Side-chain chemistry at an antibody interface with ZapA

A helical surface rich in charged side chains poses a chemical problem for any binder: water already solvates it well, and each group that is covered needs a suitable new partner. The site considered here, on cell division protein ZapA from Thermodesulfobacteriota, mixes acidic and basic residues with a few aromatic rings. The binder is an antibody Fv.

The ZapA sequence is: MKRLTIRFFDIDYVIKTDAQEDYVQKIASFIEDKVREISKVESSIVVPRSFLLAMLKITDDYFRVEKDFEEFKDRAEERSNRLLQILESSLKENESFSSGDGTRREEFGTEELEDSFKHR

The starting Fv is: VH: QVQLVQSGPEVKKPGTSMKISCKASGFIFSDYSIQWVRQARGQRLEWIGWIDPESGETNYAQKFQERVTITRDMSTSTAYMELSSLRSEDTAVYYCAAKRKGPSGFRYWGQGTLVTVSS VL: DIQMTQSPSSLSASVGDRVTITCRASQSVFSKLNWYQQKPGRAPKLLIYAAFRLASGVPSRFSGSGSGTDFTLTISSLQPEDFATYYCQQYSSYPSTFGQGTKLEIK

Folding the sequences together gives this model.
């Protein structure tokens, strides 16, 4: 934990955090912009330190959840695409073996999914 | 893999219309708005408009309002942009892009479609 | 319409350099600013959204800062693959508008 000086609506606040100073200041500026979208503020606003800390924490939590969710979606999309590539490769291999134009006419005697992914 | 695949290049005469398709795959089509942007040679990117695939709602830049129509087909996960009354100034590469709803940018981009308008 | 002006229009730099590109809006866009990278013949690639948020899969050497009218894209240590044209985009008001671009070339 270290002490950082963060500027919010032209007022300096000292806070204790493990986060990087430039990141915390960027969050504070993001919150300023949100306030300005809602109302026209031209001068300094003094808020209780606890309100600023809560807003910083809520905003940081939001960004962390957003990033985690985006990374989760990316992994899910990547895994789906890998599965599609595997299936497409298996289908091409089966076409190569079945004169190229075969329908899925065959029922193998018992083909265990765990044993083989051969779709020939 | 996430893809936006656009229809191929077109050569058009002035006064005609063009229509570009943008087929999405590898992501949930309804979670993104589909954005349309063009870029003339050596020029900056120019925003044309968007469609929300879920609702069908559109928003167009005023410059294009009278000439552009953006549509989608949910069953094929495909968006379309039609620009009518073509002029030589409409010669550009046209892109579709996907923007996740919320505070985000244009995350996924199509490969671009060159449209050439000449007599 | 909100006009976006980038500076410089072009820049020469060496691998390993710290590079800074600026973008100025004609009126406040708050934090509603994106940065894109574009290589010749390719579609743009999203780098930064919401003025400072790094897009998924983008190297940490890229960073964004600023709010209101003045914004900066920084590359902390330039890599060979970073030679491209960079665009800012505001999405605060319609129509969304882009800067004219900054071309980053090898020295």
């Amino acid at each position: 934990m270290k002490r950082l000086t963060i500027r919010f609506f032209d007022i300096d606040y000292v806070i204790k955090t493990d986060a990087q100073e430039d990141y915390v200041q960027k969050i504070a500026s993001f919150i300023e912009d949100k306030v300005r979208e809602i109302s026209k503020v031209e001068s300094s606003i003094v808020v209780p330190r606890s309100f600023l800390l809560a807003m910083l924490k809520i905003t940081d939590d939001y960004f962390r959840v957003e990033k985690d969710f985006e990374e989760f979606k990316d992994r899910a999309e990547e895994r789906s695409n890998r599965l599609l590539q595997i299936l497409e490769s298996s289908l091409k291999e089966n076409e190569s073996f079945s004169s190229g134009d075969g329908t899925r006419r065959e029922e193998f005697g018992t083909e265990e999914l765990e044993d083989s992914f051969k779709h020939r | 893999q996430v893809q936006l695949v656009q229809s191929g290049p077109e050569v058009k005469k002035p006064g005609t219309s063009m229509k570009i398709s943008c087929k999405a795959s590898g992501f949930i089509f309804s979670d993104y708005s589909i954005q349309w942007v063009r870029q003339a040679r050596g020029q900056r990117l120019e925003w044309i408009g968007w469609i929300d695939p879920e609702s069908g709602e559109t928003n167009y830049a005023q410059k294009f309002q009278e000439r552009v129509t953006i549509t989608r087909d949910m069953s094929t996960s495909t968006a379309y942009m039609e620009l009518s009354s073509l002029r030589s100034e409409d010669t550009a590469v046209y892109y579709c892009a996907a923007k996740r709803k919320g505070p985000s940018g244009f995350r996924y981009w199509g490969q671009g479609t060159l449209v050439t308008v000449s007599s | 319409d909100i006009q976006m002006t980038q500076s410089p229009s072009s820049l020469s730099a060496s691998v390993g350099d710290r590079v800074t590109i600026t973008c100025r809006a004609s009126q406040s866009v708050f934090s509603k600013l994106n940065w894109y990278q574009q290589k010749p013949g390719r579609a743009p690639k999203l780098l930064i959204y919401a003025a400072f948020r790094l897009a998924s899969g983008v190297p940490s050497r890229f960073s964004g800062s600023g709010s209101g009218t003045d914004f900066t894209l920084t590359i902390s240590s330039l890599q060979p693959e970073d030679f491209a044209t960079y665009y800012c985009q505001q999405y605060s008001s319609y129509p969304s508008t882009f800067g004219q671009g900054t071309k980053l070339e090898i020295k």

Every structure here is computed, and every gain, loss or unchanged result is an estimate rather than a measurement. Binder residues are marked VH or VL and numbered sequentially along each chain. Each design is compared with the parent sequence, the best obtained up to that point.

The first design makes VH F27N in CDR-H1. The old phenylalanine has no assignable contacts, because the starting Fv cannot be placed reliably on ZapA. The modelled interaction gets stronger, and this becomes the parent sequence. VH Asn27 only grazes ZapA Lys73, so direct contact explains little; an effect on loop conformation is possible.

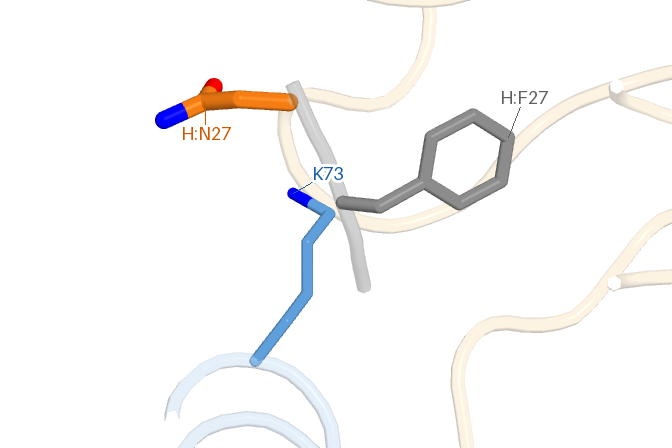
VH F27N beside ZapA Lys73, with the old side chain in gray (overlaid on the new pose), the new one in orange and target residues in blue. The close-ups each come from a single predicted structure, whose polar contacts are dashed; the text goes by what most predictions agree on, which may be fewer bonds.

VL S31H replaces a CDR-L1 serine that rests against ZapA Phe30 and hydrogen-bonds to Asp33. The result is a stronger modelled interaction, and the substitution is kept. Histidine preserves these contacts, adds a hydrogen bond to ZapA Ser29 and lies against both Ser29 and Asp33. Its ring probably helps by combining surface coverage with polar bonding. The Fv also shifts, letting VH Arg107 form a salt bridge with ZapA Glu70.

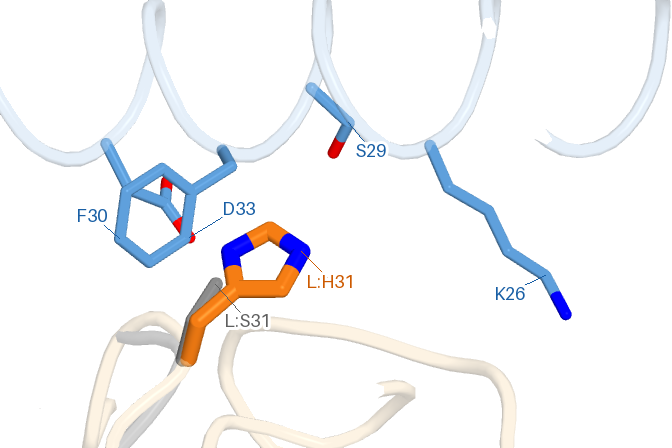
VL S31H with ZapA Ser29, Phe30 and Asp33.

In CDR-H3, VH R107K alters the arginine that pairs with ZapA Glu70 and Asp74. The modelled interaction is about the same, so the parent sequence stands. Lysine bridges only to Asp74, and VH Arg100 loses its salt bridge to ZapA Glu66. New contacts from VH Arg100 and Tyr108 in the shifted pose may compensate.

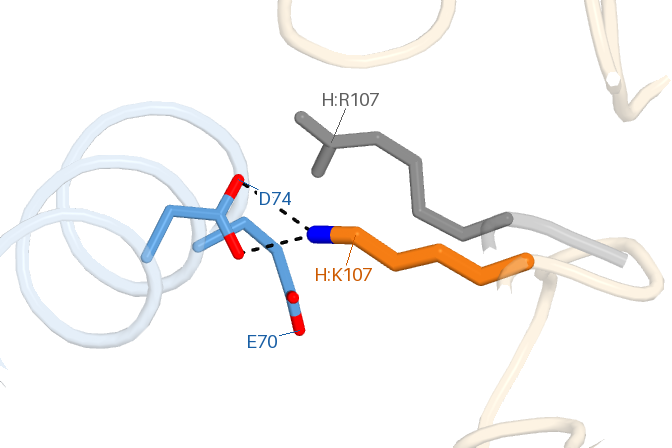
VH R107K with ZapA Glu70 and Asp74.

VL Y91P changes a CDR-L3 tyrosine that has no persistent contact with the target. This weakens the modelled interaction and is discarded. Proline makes no steady contact either, but the Fv moves and VH Arg100 loses its bridge to ZapA Glu66. The tyrosine may therefore support the binding loops from within.

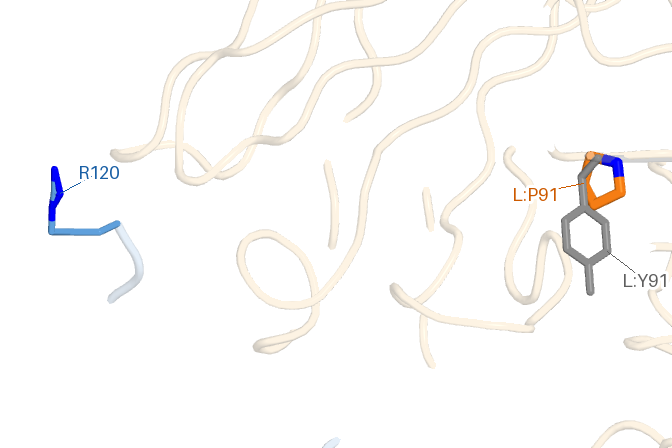
VL Y91P, shown with ZapA Arg120.

VL K32N removes a CDR-L1 lysine that forms a salt bridge with ZapA Glu37. The modelled interaction strengthens, and asparagine enters the parent sequence. It scarcely reaches Glu37, and the bridge from VL Arg53 to ZapA Glu66 also disappears. In the adjusted pose, however, VH Asp31 and Tyr32 settle against ZapA Phe69, and VH Tyr108 against ZapA Asp74. This packing plausibly outweighs the two ion pairs, which often contribute little when exposed to water.

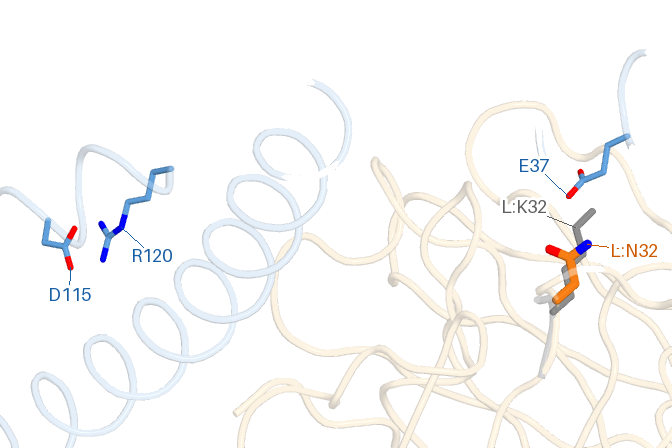
VL K32N with ZapA Glu37, Asp115 and Arg120.

The next design combines VH I28L with VL H31Y. The isoleucine brushes ZapA Lys73, while the histidine engages ZapA Ser29, Phe30 and Asp33. A much weaker modelled interaction follows, and neither substitution is retained. The complex has no reliable arrangement. Tyrosine may be too large for the histidine's place, but the two effects cannot be separated.

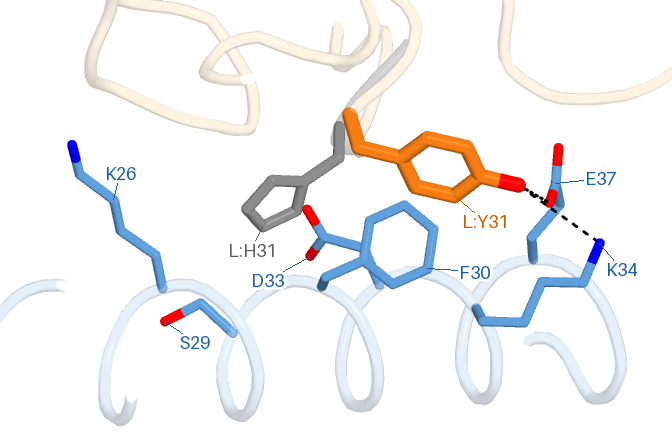
VL H31Y with ZapA residues including Ser29, Phe30 and Asp33.

VL S56G removes a CDR-L2 side chain in marginal contact with ZapA Glu71. The modelled interaction is essentially unchanged, and serine stays. Glycine has no steady contact, and VH Tyr108 stops packing against ZapA Asp74, suggesting that neither lost contact contributes much.

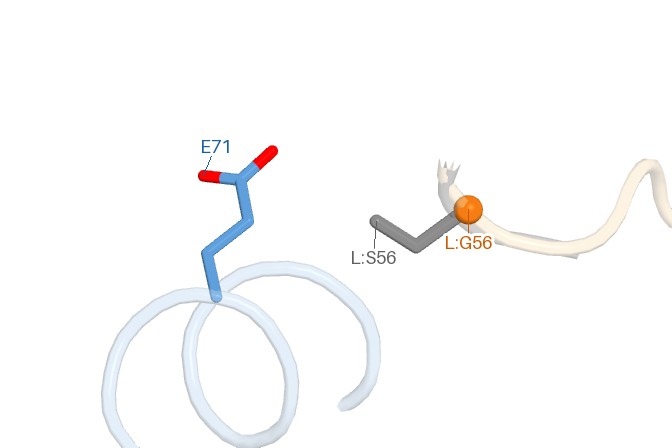
VL S56G beside ZapA Glu71.

VH G26Y and VL S56V together enlarge two residues that lightly touch ZapA Glu77 and Glu71, respectively. With this pair the modelled interaction gets stronger, and both are carried forward. The tyrosine lies against ZapA Arg120, and the valine against ZapA Lys67, Glu70 and Glu71. VH Val2, Asn27 and Asp31 also gain packing, although VH Tyr108 loses some. Long charged side chains have hydrocarbon stems, and covering them may explain the gain, which cannot be assigned to either substitution alone.

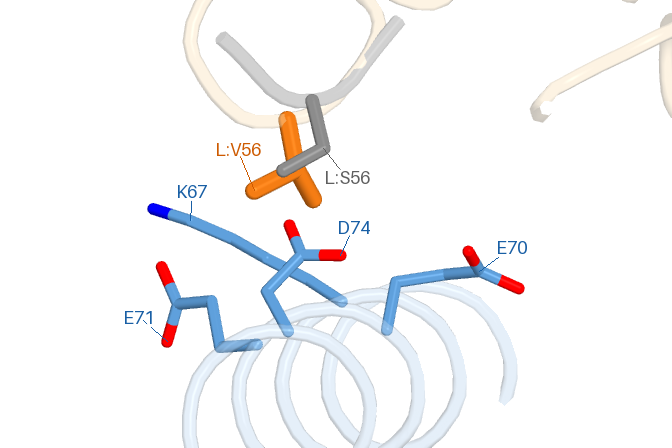
VL S56V with ZapA Lys67, Glu70, Glu71 and Asp74.

VL F30I and VL H31S alter adjacent rings in CDR-L1. The phenylalanine covers ZapA Asp33, Arg36 and Glu37, next to the histidine's site on Ser29, Phe30 and Asp33. The modelled interaction becomes far weaker, so the parent sequence is retained. No dependable pose remains, perhaps because removing both rings leaves too little surface against this helix.

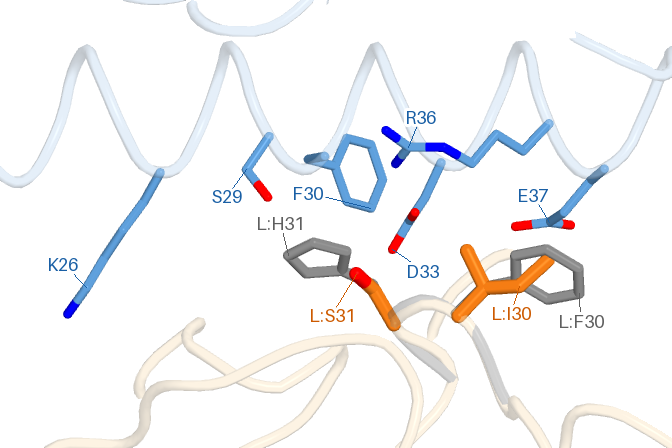
VL F30I and H31S overlaid on the parent pose, with ZapA Ser29, Phe30, Asp33, Arg36 and Glu37.

VH R107M puts a neutral chain in place of the arginine bridging ZapA Glu70 and Asp74. It greatly weakens the modelled interaction and is dropped. Methionine finds no lasting partner, the Fv shifts, and hydrogen bonds from VH Ser25 to ZapA Glu77 and from VH Asn27 to ZapA Lys73 are lost. Since lysine was tolerated in an earlier parent, positive charge appears to be the important property.

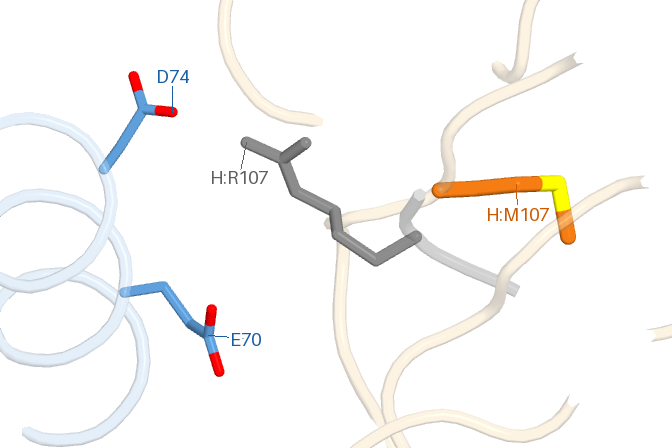
VH R107M with ZapA Glu70 and Asp74.

VL F52Y adds a hydroxyl to the CDR-L2 ring lodged among ZapA Tyr23, Lys26, Phe30 and Phe63. The modelled interaction is much weaker, and phenylalanine remains. The variant cannot be positioned with confidence. This largely aromatic pocket probably offers the hydroxyl too little room or no hydrogen-bond partner.

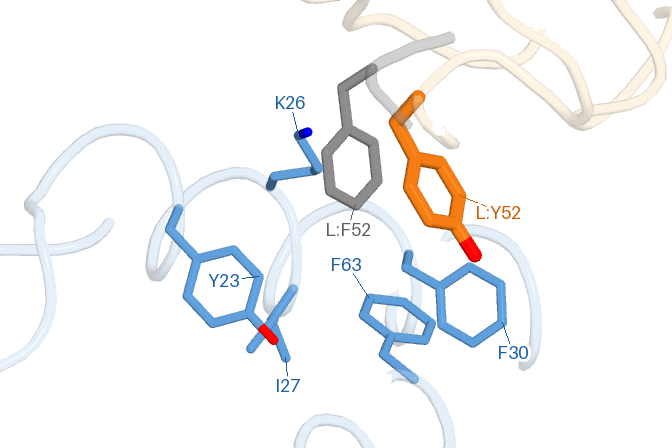
VL F52Y with ZapA Tyr23, Lys26, Ile27, Phe30 and Phe63.

Another design pairs VH R107Y with VL F52M, changing the residues that face the two acids and the aromatic pocket. Here the modelled interaction weakens sharply, and the pair is rejected. Tyrosine leans on ZapA Glu70 without either salt bridge, while methionine reaches ZapA Lys26, Phe30 and Phe63 but misses Tyr23. Lost charge and poorer pocket filling could both contribute, despite new hydrogen bonds elsewhere in the shifted pose.

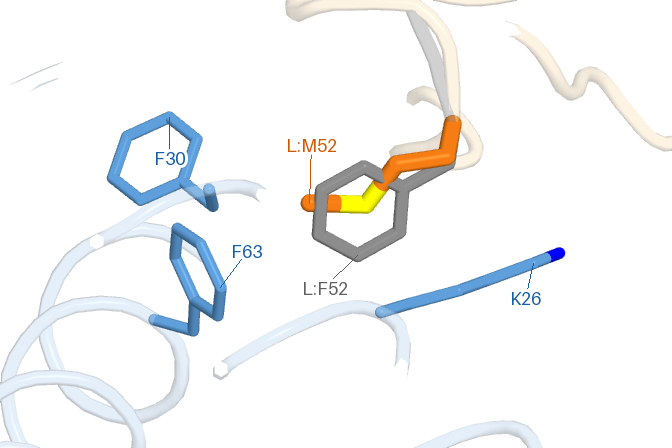
VL F52M with ZapA Lys26, Phe30 and Phe63.

VL F30Y adds a hydroxyl to the ring lying across ZapA Asp33, Arg36 and Glu37. The modelled interaction holds roughly level, and the parent sequence is unchanged. Tyrosine covers the same three residues, though VH Val2 loses its packing against ZapA Glu77. These polar surroundings presumably accommodate a hydroxyl more readily than the pocket around VL Phe52.

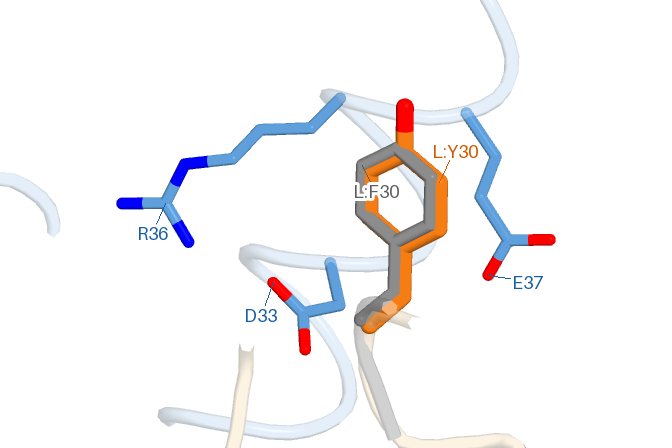
VL F30Y with ZapA Asp33, Arg36 and Glu37.

VH P103V replaces a CDR-H3 proline that sits against ZapA Phe30. The modelled interaction gets weaker, so proline is kept. Valine contacts ZapA Glu66 instead. Although VL Arg53 gains polar contacts, VH Arg100 loses its hydrogen bond to ZapA Tyr62, and CDR-H1 loses packing against ZapA Lys73. Proline may both shape the loop and offer the aromatic ring a nonpolar face.

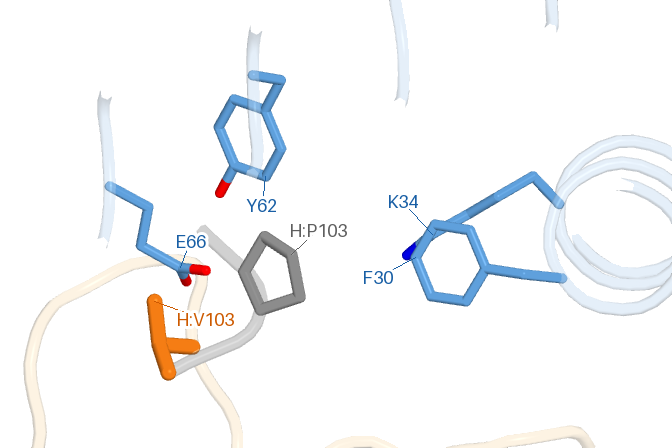
VH P103V with ZapA Phe30, Lys34, Tyr62 and Glu66.

VH Y26G and VL H31S restore two starting residues, removing the tyrosine on ZapA Arg120 and the histidine on ZapA Ser29, Phe30 and Asp33. Together they weaken the modelled interaction and are not adopted. Glycine merely skims ZapA Glu77, and serine engages only Asp33. New VL contacts elsewhere apparently fail to compensate. A pose survives here, unlike when H31S accompanies VL F30I, which suggests that the isoleucine contributes to that larger loss.

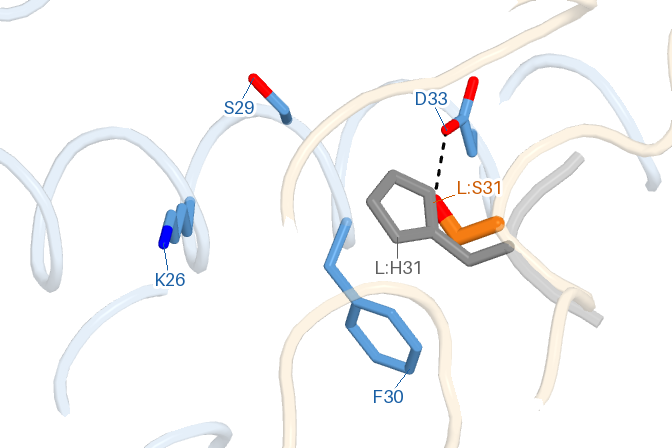
VL H31S with ZapA Lys26, Ser29, Phe30 and Asp33.

VL H31V changes the same histidine alone, with its packing and its hydrogen bonds to ZapA Asp33. The modelled interaction is far weaker, and histidine stays. No trustworthy pose is obtained. Unlike histidine and serine, valine has no side-chain hydrogen-bonding group, and its branching may crowd the aspartate.

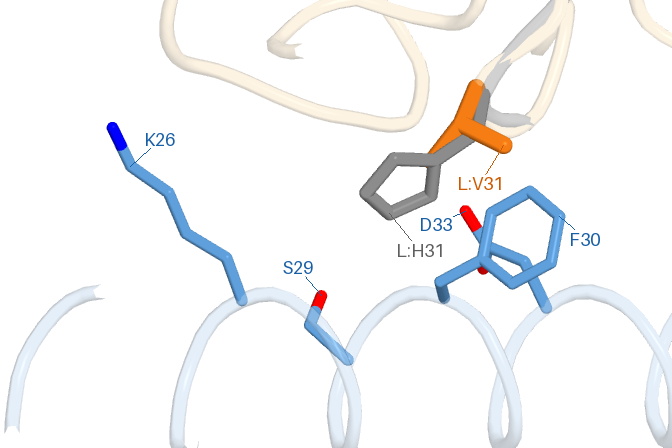
VL H31V overlaid on the parent pose, with ZapA Ser29, Phe30 and Asp33.

The best design overall carries VH G26Y and F27N with VL S31H, K32N and S56V. Its modelled interaction is far stronger than that of the starting Fv, and its interface is predicted with confidence.

Its sequence is: VH: QVQLVQSGPEVKKPGTSMKISCKASYNIFSDYSIQWVRQARGQRLEWIGWIDPESGETNYAQKFQERVTITRDMSTSTAYMELSSLRSEDTAVYYCAAKRKGPSGFRYWGQGTLVTVSS VL: DIQMTQSPSSLSASVGDRVTITCRASQSVFHNLNWYQQKPGRAPKLLIYAAFRLAVGVPSRFSGSGSGTDFTLTISSLQPEDFATYYCQQYSSYPSTFGQGTKLEIK

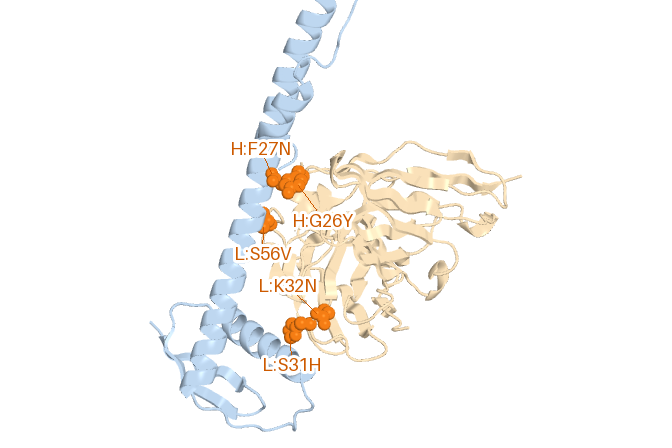
The complete complex, with ZapA in pale blue, the Fv in pale orange and the substituted side chains as orange spheres.

The predictions favor a binder that matches the aromatic and acidic parts of this site separately. The pocket formed by ZapA Tyr23, Lys26, Phe30 and Phe63 prefers phenylalanine at VL 52, with proline at VH 103 also covering ZapA Phe30. Around ZapA Asp33, the preferred residues are histidine at VL 31 and either phenylalanine or tyrosine at VL 30. ZapA Glu70 and Asp74 call for a cation, arginine or lysine, at VH 107. VH Arg100 also bridges to ZapA Glu66 and Glu70, although it is never varied.

Around these anchors, the models favor asparagine at VH 27 and VL 32, and the combination of VH Tyr26 with VL Val56. They disfavor a hydroxyl in the aromatic pocket, a neutral residue at VH 107, valine at VL 31 or VH 103, and proline in place of VL Tyr91, even though that tyrosine makes no steady contact with ZapA.